# Antibody mutations against an acyl carrier protein

The target is an acyl carrier protein from Pseudonocardiaceae.

Target sequence: MTTMNDGGLDELRKWVLDKHPELEDIDLDLDIIDSRIVSSLEFISLLLFVEELRGEPLLSDDVQLESFRTLRMINDNFLVR

Starting antibody Fv, numbered sequentially along each chain: VH: QVQLVQSGAEVKKPGSSVKVSCKASGGTDSSSVFSWVRQAPGQGLEWMGWIVLLDGRANYAQKFQGRVIITADESSNTAYMELNSLKSEDTAVYYCAKKEFYLEPIPDGDDERKQPIWGQGTMVTVSS VL: DIVLTQTPLSLPVSLGDQASISCRSSQSVVSSNGNDMLHWYLQKPGQSPKLLIYKASNRASGVPDRFSGSGSGTDFTLKISRVEAEDLGVYFCSQEITLVIWTFGAGTKLELK

A model of the two together, with the target as the first chain:
Amino acid sequence: MTTMNDGGLDELRKWVLDKHPELEDIDLDLDIIDSRIVSSLEFISLLLFVEELRGEPLLSDDVQLESFRTLRMINDNFLVR
Amino acid sequence: QVQLVQSGAEVKKPGSSVKVSCKASGGTDSSSVFSWVRQAPGQGLEWMGWIVLLDGRANYAQKFQGRVIITADESSNTAYMELNSLKSEDTAVYYCAKKEFYLEPIPDGDDERKQPIWGQGTMVTVSS
Amino acid sequence: DIVLTQTPLSLPVSLGDQASISCRSSQSVVSSNGNDMLHWYLQKPGQSPKLLIYKASNRASGVPDRFSGSGSGTDFTLKISRVEAEDLGVYFCSQEITLVIWTFGAGTKLELK
Repeated sequence: MTTMNDGGLDELRKWVLDKHPELEDIDLDLDIIDSRIVSSLEFISLLLFVEELRGEPLLSDDVQLESFRTLRMINDNFLVR
Repeated sequence: QVQLVQSGAEVKKPGSSVKVSCKASGGTDSSSVFSWVRQAPGQGLEWMGWIVLLDGRANYAQKFQGRVIITADESSNTAYMELNSLKSEDTAVYYCAKKEFYLEPIPDGDDERKQPIWGQGTMVTVSS
Repeated sequence: DIVLTQTPLSLPVSLGDQASISCRSSQSVVSSNGNDMLHWYLQKPGQSPKLLIYKASNRASGVPDRFSGSGSGTDFTLKISRVEAEDLGVYFCSQEITLVIWTFGAGTKLELK
């Protein structure tokens, strides 16, 4: 893991926690899809937020659920250079 | 099996506004983005903008920035496109198209489902 | 911004002719999986566009095998091996390499001589 993208990962964590005021924190390795922290209806919203954090587009054919299951995976796959 | 049904044809005067609706049936268990595309008589397809159904985030083509407002009502699974300050050049068929983003893996033979589904189009005629 | 340039804009044919329509993208539309995110639509008068070919070369359901797509990267071709009356209309290429933006070529009108 790298600390160079802590800002992006922190923004992801905040984005999730803002939607879940009952949570004090969230484990980076929690499956946010299976736990329903992010619902099926919210998936495109997550993808667009990740684009915003990246500063560049996601490729539509490369977006797979398995790459978005945890905050750590999202950070490692899309936010770290 | 997603179907998009658009509101009926409209005749408008220059300077007025039009609001076209696009209601989707089916596909309510997935993320959706609605796009609006228009086609003037004898012309090609012109993208106008998109909206995320759930959270209402929208983006507009530069040509339409300031004149187009795209909204959505997630409870009725309906998107709307409003075009203001109409001119005769705005005479066109207005299409909505919907793309869904699935959480479940789609078998290779079903890649076709990833493609947008189109509404039937709404003719808007602007005449002086 | 990705621009799709179709040629020709008008293609007069006789029934039974072969037809070939070109689409050039200003930027690569290849995904990291090697898929060309370039699609072809046919629009008949008074109808919405109907999908013919997706991902450069895959025929959509119900599309006859006289339609074929080819090409990669930035240069793509739609071919009709033997034009029938039902094939007349306007053909559009379309791309969706990124999530929410898709763009269209200006269209090629396939029409009788």

All structures and binding outcomes here are computational predictions, and none has been measured.

## The heavy-chain loops and their light-chain neighbours

Round 1 makes heavy-chain S31Q + L54I. S31 hydrogen-bonds to the backbone of target S40, L41, F43 and I44 at the start of a helix, while L54 rests against target L41 and E42. Predicted affinity falls relative to the starting design, which remains the reference. The variant cannot be placed reliably, so its contacts are unknown.

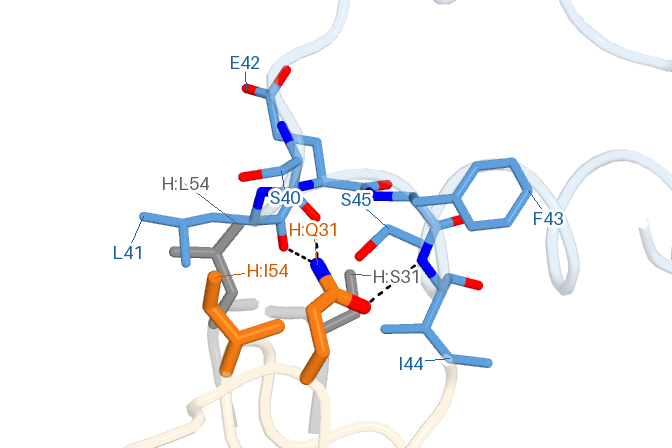
Heavy-chain S31Q + L54I beside target S40 to S45, with old side chains gray, new ones orange and target residues blue. Each close-up shows one of several predicted models, with close polar atoms joined by dashes; a bond that most other predictions lack is treated as absent in the text.

Round 2 combines heavy-chain D55Y + F101S with light-chain M37W + I97M. In order, the original residues contact target S45, I44, D61 and the L59–S60 stretch. The design ranks far worse. With no dependable binding geometry, the loss cannot be traced to one mutation.

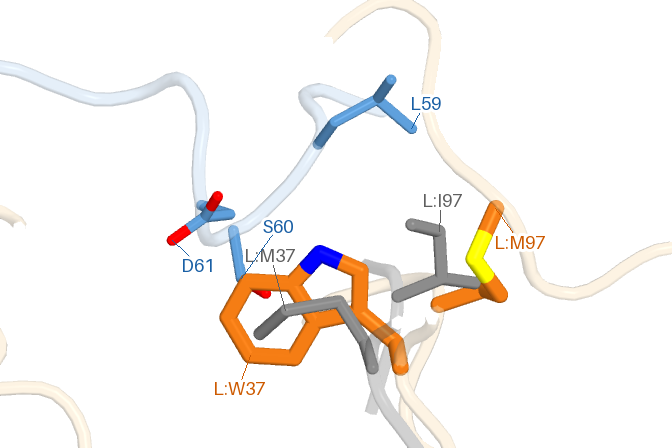
Light-chain I97M + M37W, overlaid on the earlier pose, near target L59, S60 and D61.

In round 3, heavy-chain W50M replaces a tryptophan lying against target L48. Predicted affinity holds level, and the reference stays. Methionine only grazes L48, but light-chain L99 now meets it and heavy-chain R57 forms a salt bridge with target E52, which may compensate.

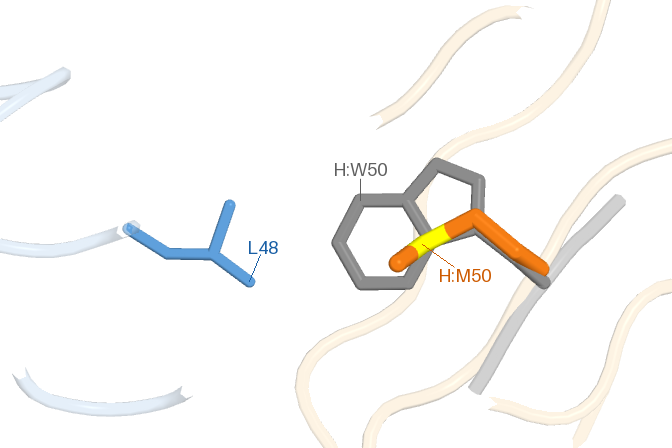
Heavy-chain W50M beside target L48.

Round 4 tries light-chain L99I, where leucine nestles among target L47, E51, L58, S60 and V63. It ranks about the same and is not kept. Isoleucine retains L47, L58 and S60 and adds a backbone hydrogen bond to L58, suggesting that either aliphatic shape suits this patch.

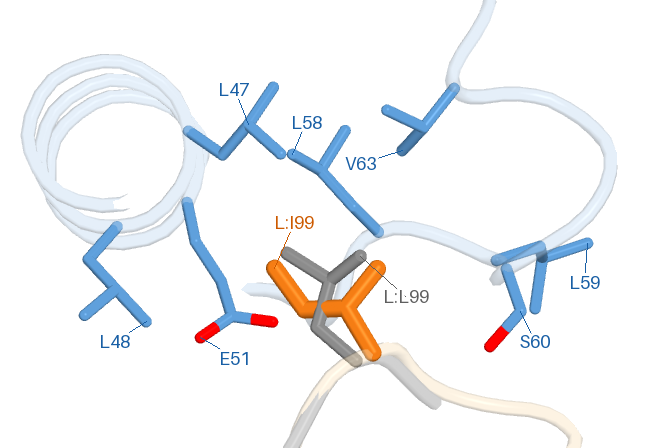
Light-chain L99I among target L47, E51, L58, S60 and V63.

Round 5 brings together heavy-chain S31T + F101L and light-chain S32H + K55R. The heavy-chain originals both touch target I44, while light-chain S32 hydrogen-bonds to target D62 and K55 pairs with the charge of target D61. The modelled interaction gets much weaker. No trustworthy arrangement emerges to show why.

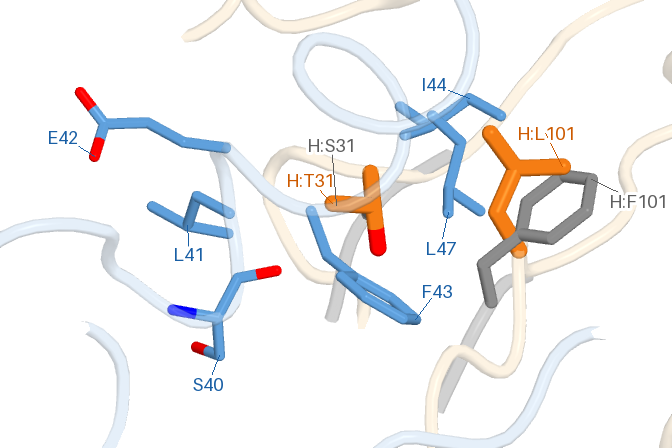
Heavy-chain S31T + F101L, overlaid on the earlier pose, near target S40 to I44 and L47.

Round 6 isolates heavy-chain S31Q, changing only the serine bonded to the target helix backbone. It comes out behind in the prediction, without a settled pose. Serine's short hydroxyl probably caps the helix in a way that the longer glutamine cannot.

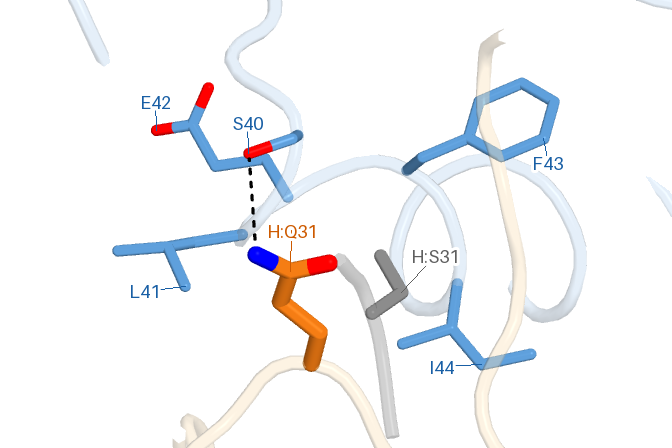
Heavy-chain S31Q beside target S40 to I44.

Round 7 makes heavy-chain S32R + D55Y and light-chain S32N + T98H. The old residues respectively brush target I44, bond to S45, bond to D62 and lean on P57. Predicted affinity drops. The tyrosine lies against target E42 and S45, the arginine finds no lasting partner, and both light-chain positions keep theirs. Heavy-chain S31 loses its bonds to target F43 and I44, a possible cause.

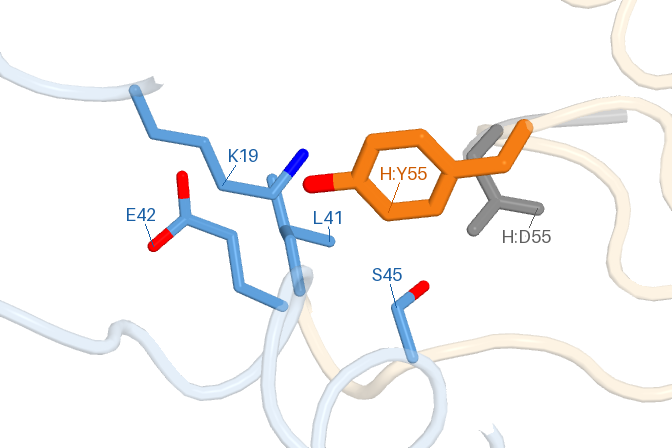
Heavy-chain D55Y near target K19, L41, E42 and S45.

Round 8, heavy-chain S31G + K99G, removes the helix-bonding hydroxyl and a lysine that skims target S60. The variant ranks worse. Its placement is uncertain, and although a lost helix cap would fit, either glycine could also loosen its loop.

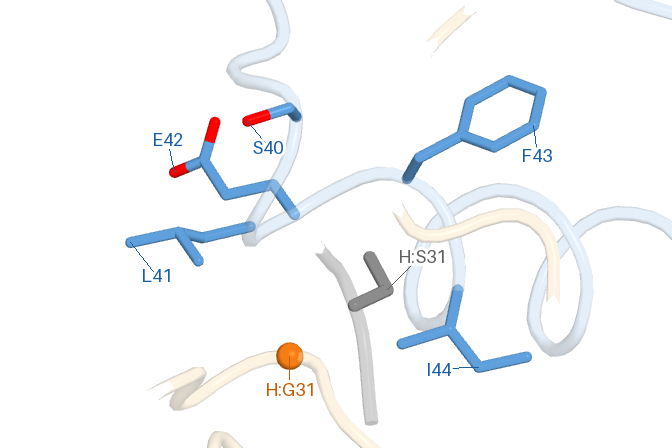
Heavy-chain S31G beside target S40 to I44.

## The CDR3 loops and the surrounding rim

Round 9 pairs heavy-chain S31L, at the same helix contact, with light-chain T98H, where threonine rests on target P57. Predicted affinity falls sharply. There is no reliable structure to inspect, but leucine cannot supply serine's side-chain hydrogen bonds, which plausibly contributes.

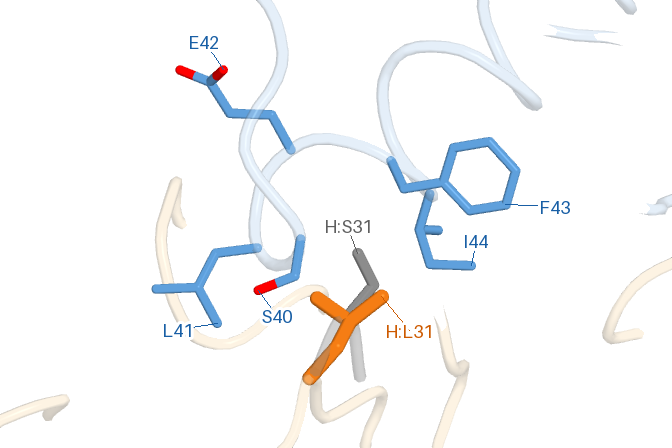
Heavy-chain S31L beside target S40 to I44.

Round 10 makes light-chain T98S alone, trimming a methyl from the residue on target P57. Predicted affinity rises, and this becomes the reference. Serine only brushes target E51 and P57 to L59. Elsewhere, heavy-chain F101 gains target L47 and heavy-chain K114 gains S60, while light-chain E96 and I97 lose backbone bonds to S60. The smaller residue may let the interface settle differently.

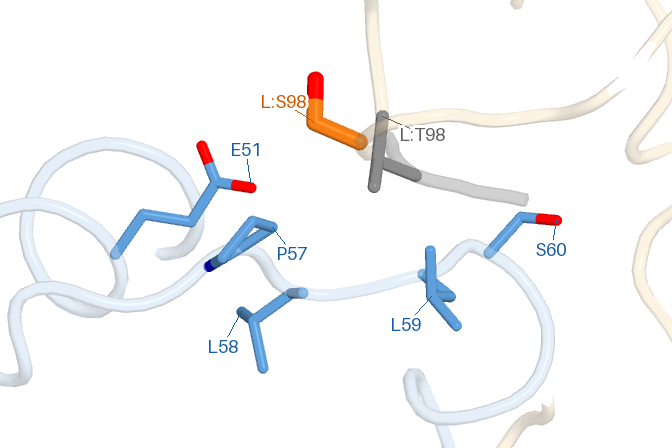
Light-chain T98S near target E51 and P57 to S60.

Round 11 joins heavy-chain L103H + light-chain I97V. The leucine sits against target I33, S40, F43 and L65, whereas the isoleucine hardly reaches P57 and L59. The pair comes out ahead in the prediction and is carried forward. Histidine keeps target I33, S40 and F43, and valine stays peripheral. A polar ring may suit this partly polar site, but neither mutation is tested alone.

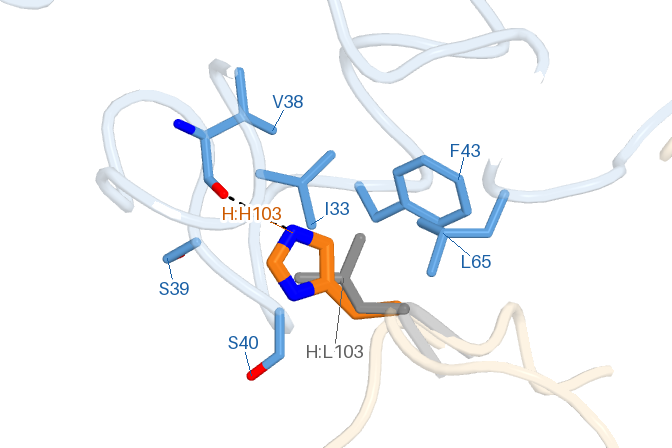
Heavy-chain L103H among target I33, V38, S39, S40, F43 and L65.

Round 12 tests heavy-chain Y102I + light-chain V100F, at residues in glancing contact with target F43 and I44 respectively. The modelled interaction weakens. Phenylalanine now presses on I44, but heavy-chain K114 loses its hold on target S60 and V63, so the added packing may come at the cost of a shifted loop.

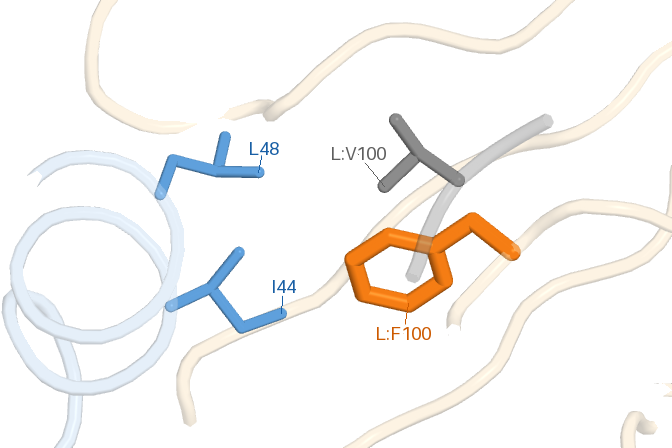
Light-chain V100F near target I44 and L48.

Round 13 makes heavy-chain L54H + Q115F and light-chain S31H + W102M. Heavy-chain L54 touches target L41 and E42, and Q115 grazes S60; light-chain S31 hydrogen-bonds to target D61, and W102 has no persistent contact. The design ranks better and becomes the reference.

Light-chain H31 now spans target L59, D61 and D62, hydrogen-bonding to D62. Heavy-chain H54 keeps L41, heavy-chain H103 gains target R36, and the other new residues make no stable contact. Heavy-chain D111 also no longer sits close to the like-charged target D61. Broader contact and less repulsion could both help, though the credit cannot be divided.

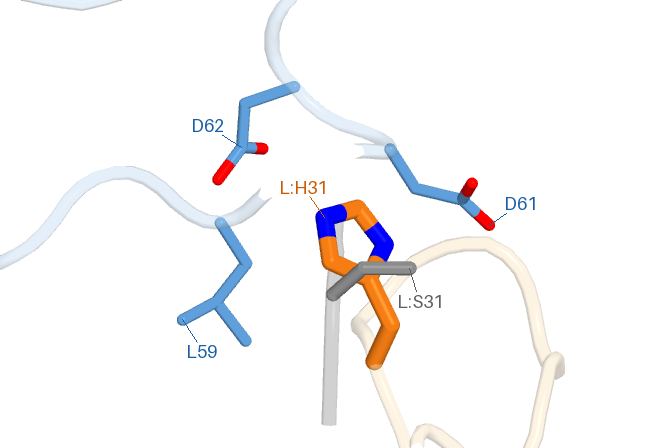
Light-chain S31H beside target L59, D61 and D62.

In round 14, light-chain V97L lengthens a residue at the fringe of target P57 and L59. Predicted affinity is essentially unchanged, so valine stays. Leucine is just as marginal, suggesting that this side chain contributes little.

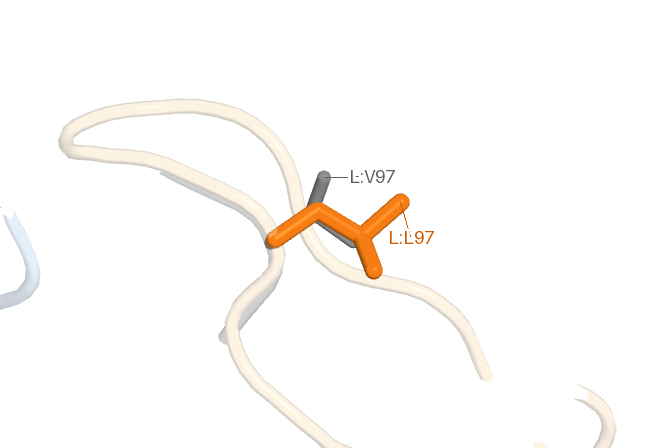
Light-chain V97L, with no target residue close enough to draw.

## The hydrophobic helix face and the acidic edge

Round 15 combines heavy-chain S30N + F101W with light-chain M37F + L99N. S30 skims target S40 and L41, F101 covers I44 and L47, M37 meets D61, and L99 lies against L47, E51 and L58. The combination comes out behind in the prediction. The heavy-chain positions keep their partners and light-chain F37 adds target L59 and S60. Light-chain N99 bonds to the target backbone but loses leucine's packing, a likely cost on a largely hydrophobic patch.

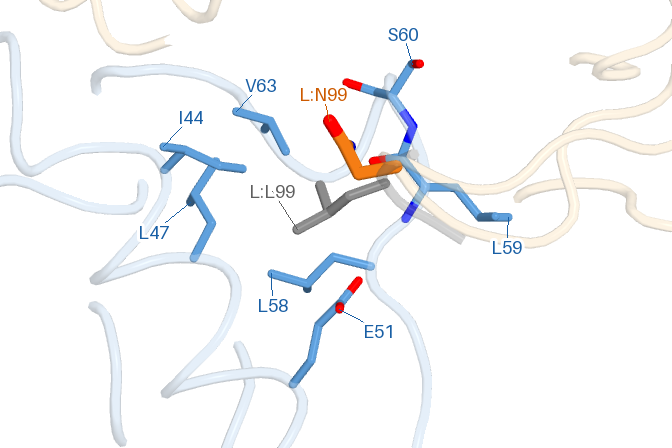
Light-chain L99N near target L47, E51, L58 and L59.

Round 16 takes heavy-chain F101W + light-chain N33Y, replacing the ring on target I44 and L47 and an asparagine bonded to target D61. The ranking hardly moves, and the reference stands. Tryptophan extends to target F43 and V63, while tyrosine leaves D61 for Q64 and S67. Light-chain S32 takes over from H31 at target D62, so gains and losses may cancel.

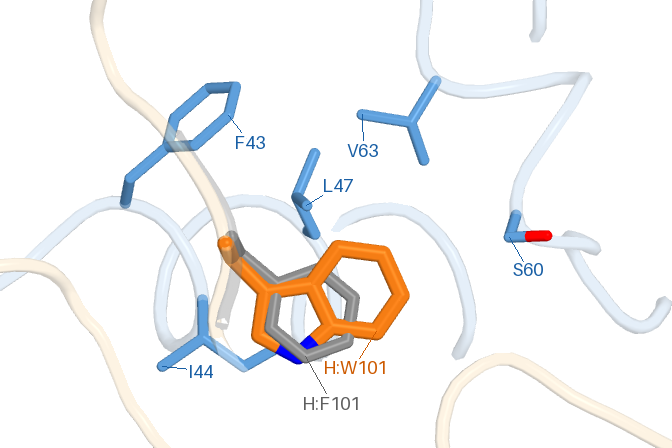
Heavy-chain F101W among target F43, I44, L47, S60 and V63.

Round 17 makes heavy-chain S31T + S32M + V52Y and light-chain S98P. The heavy-chain originals cluster around target I44, with S31 bonded to the helix backbone, and S98 lightly touches target E51 and P57 to L59. Predicted affinity falls steeply. No convincing pose results, leaving crowding at the helix and a proline-constrained loop as conjectures.

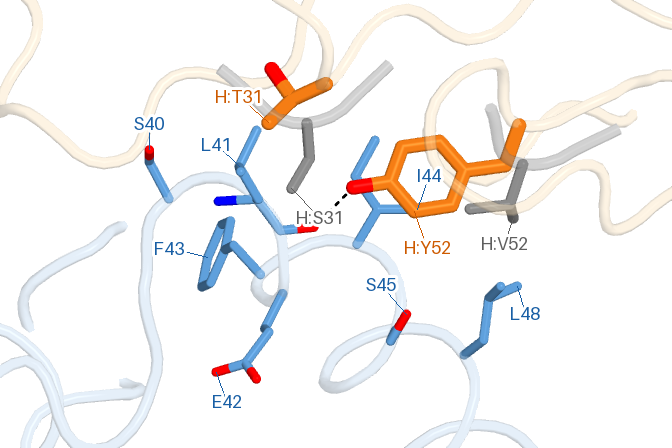
Heavy-chain S31T + V52Y near target S40 to S45 and L48.

Round 18 makes light-chain H31F, where histidine contacts target L59, D61 and D62 and hydrogen-bonds to D62. The modelled interaction becomes far weaker. Phenylalanine retains only L59, and heavy-chain H103 loses target R36 and V38. This acidic edge seems to need a hydrogen-bond donor, which histidine and the earlier serine both offer.

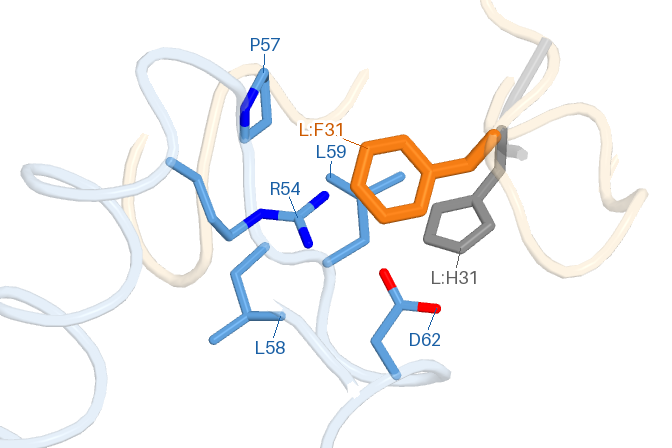
Light-chain H31F, with the old binder overlaid on the new pose, near target R54, P57, L58, L59 and D62.

## The whole interface

The best design is the reference from round 13, which ranks far better than the start and has a confidently predicted interface. It carries heavy-chain L54H + L103H + Q115F and light-chain S31H + I97V + T98S + W102M.

Final sequence: VH: QVQLVQSGAEVKKPGSSVKVSCKASGGTDSSSVFSWVRQAPGQGLEWMGWIVLHDGRANYAQKFQGRVIITADESSNTAYMELNSLKSEDTAVYYCAKKEFYHEPIPDGDDERKFPIWGQGTMVTVSS VL: DIVLTQTPLSLPVSLGDQASISCRSSQSVVHSNGNDMLHWYLQKPGQSPKLLIYKASNRASGVPDRFSGSGSGTDFTLKISRVEAEDLGVYFCSQEVSLVIMTFGAGTKLELK

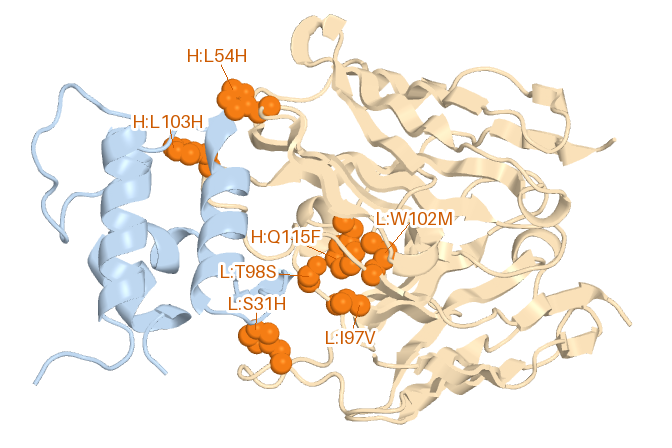
The final complex, with the target pale blue, the binder pale orange and side chains that differ from the start as orange spheres.

At the helix beginning at target S40, the predictions favor serine at heavy-chain 31, bonded to the backbone. Every design replacing it ranks worse, although only glutamine is tested alone. Along target I44, L47 and L58, they favor hydrophobic cover from an aromatic at heavy-chain 101 and leucine or isoleucine at light-chain 99. Heavy-chain H103 fits beside target I33 and R36, bonding to the V38 backbone, and serine is preferred to threonine at light-chain 98.

Around target D61 and D62, the favored design offers hydrogen-bond donors and positive charge through light-chain H31, N33, N35 and K55. The predictions argue against bulk at heavy-chain 31, a nonpolar ring at light-chain 31 and, less certainly, a polar side chain at light-chain 99.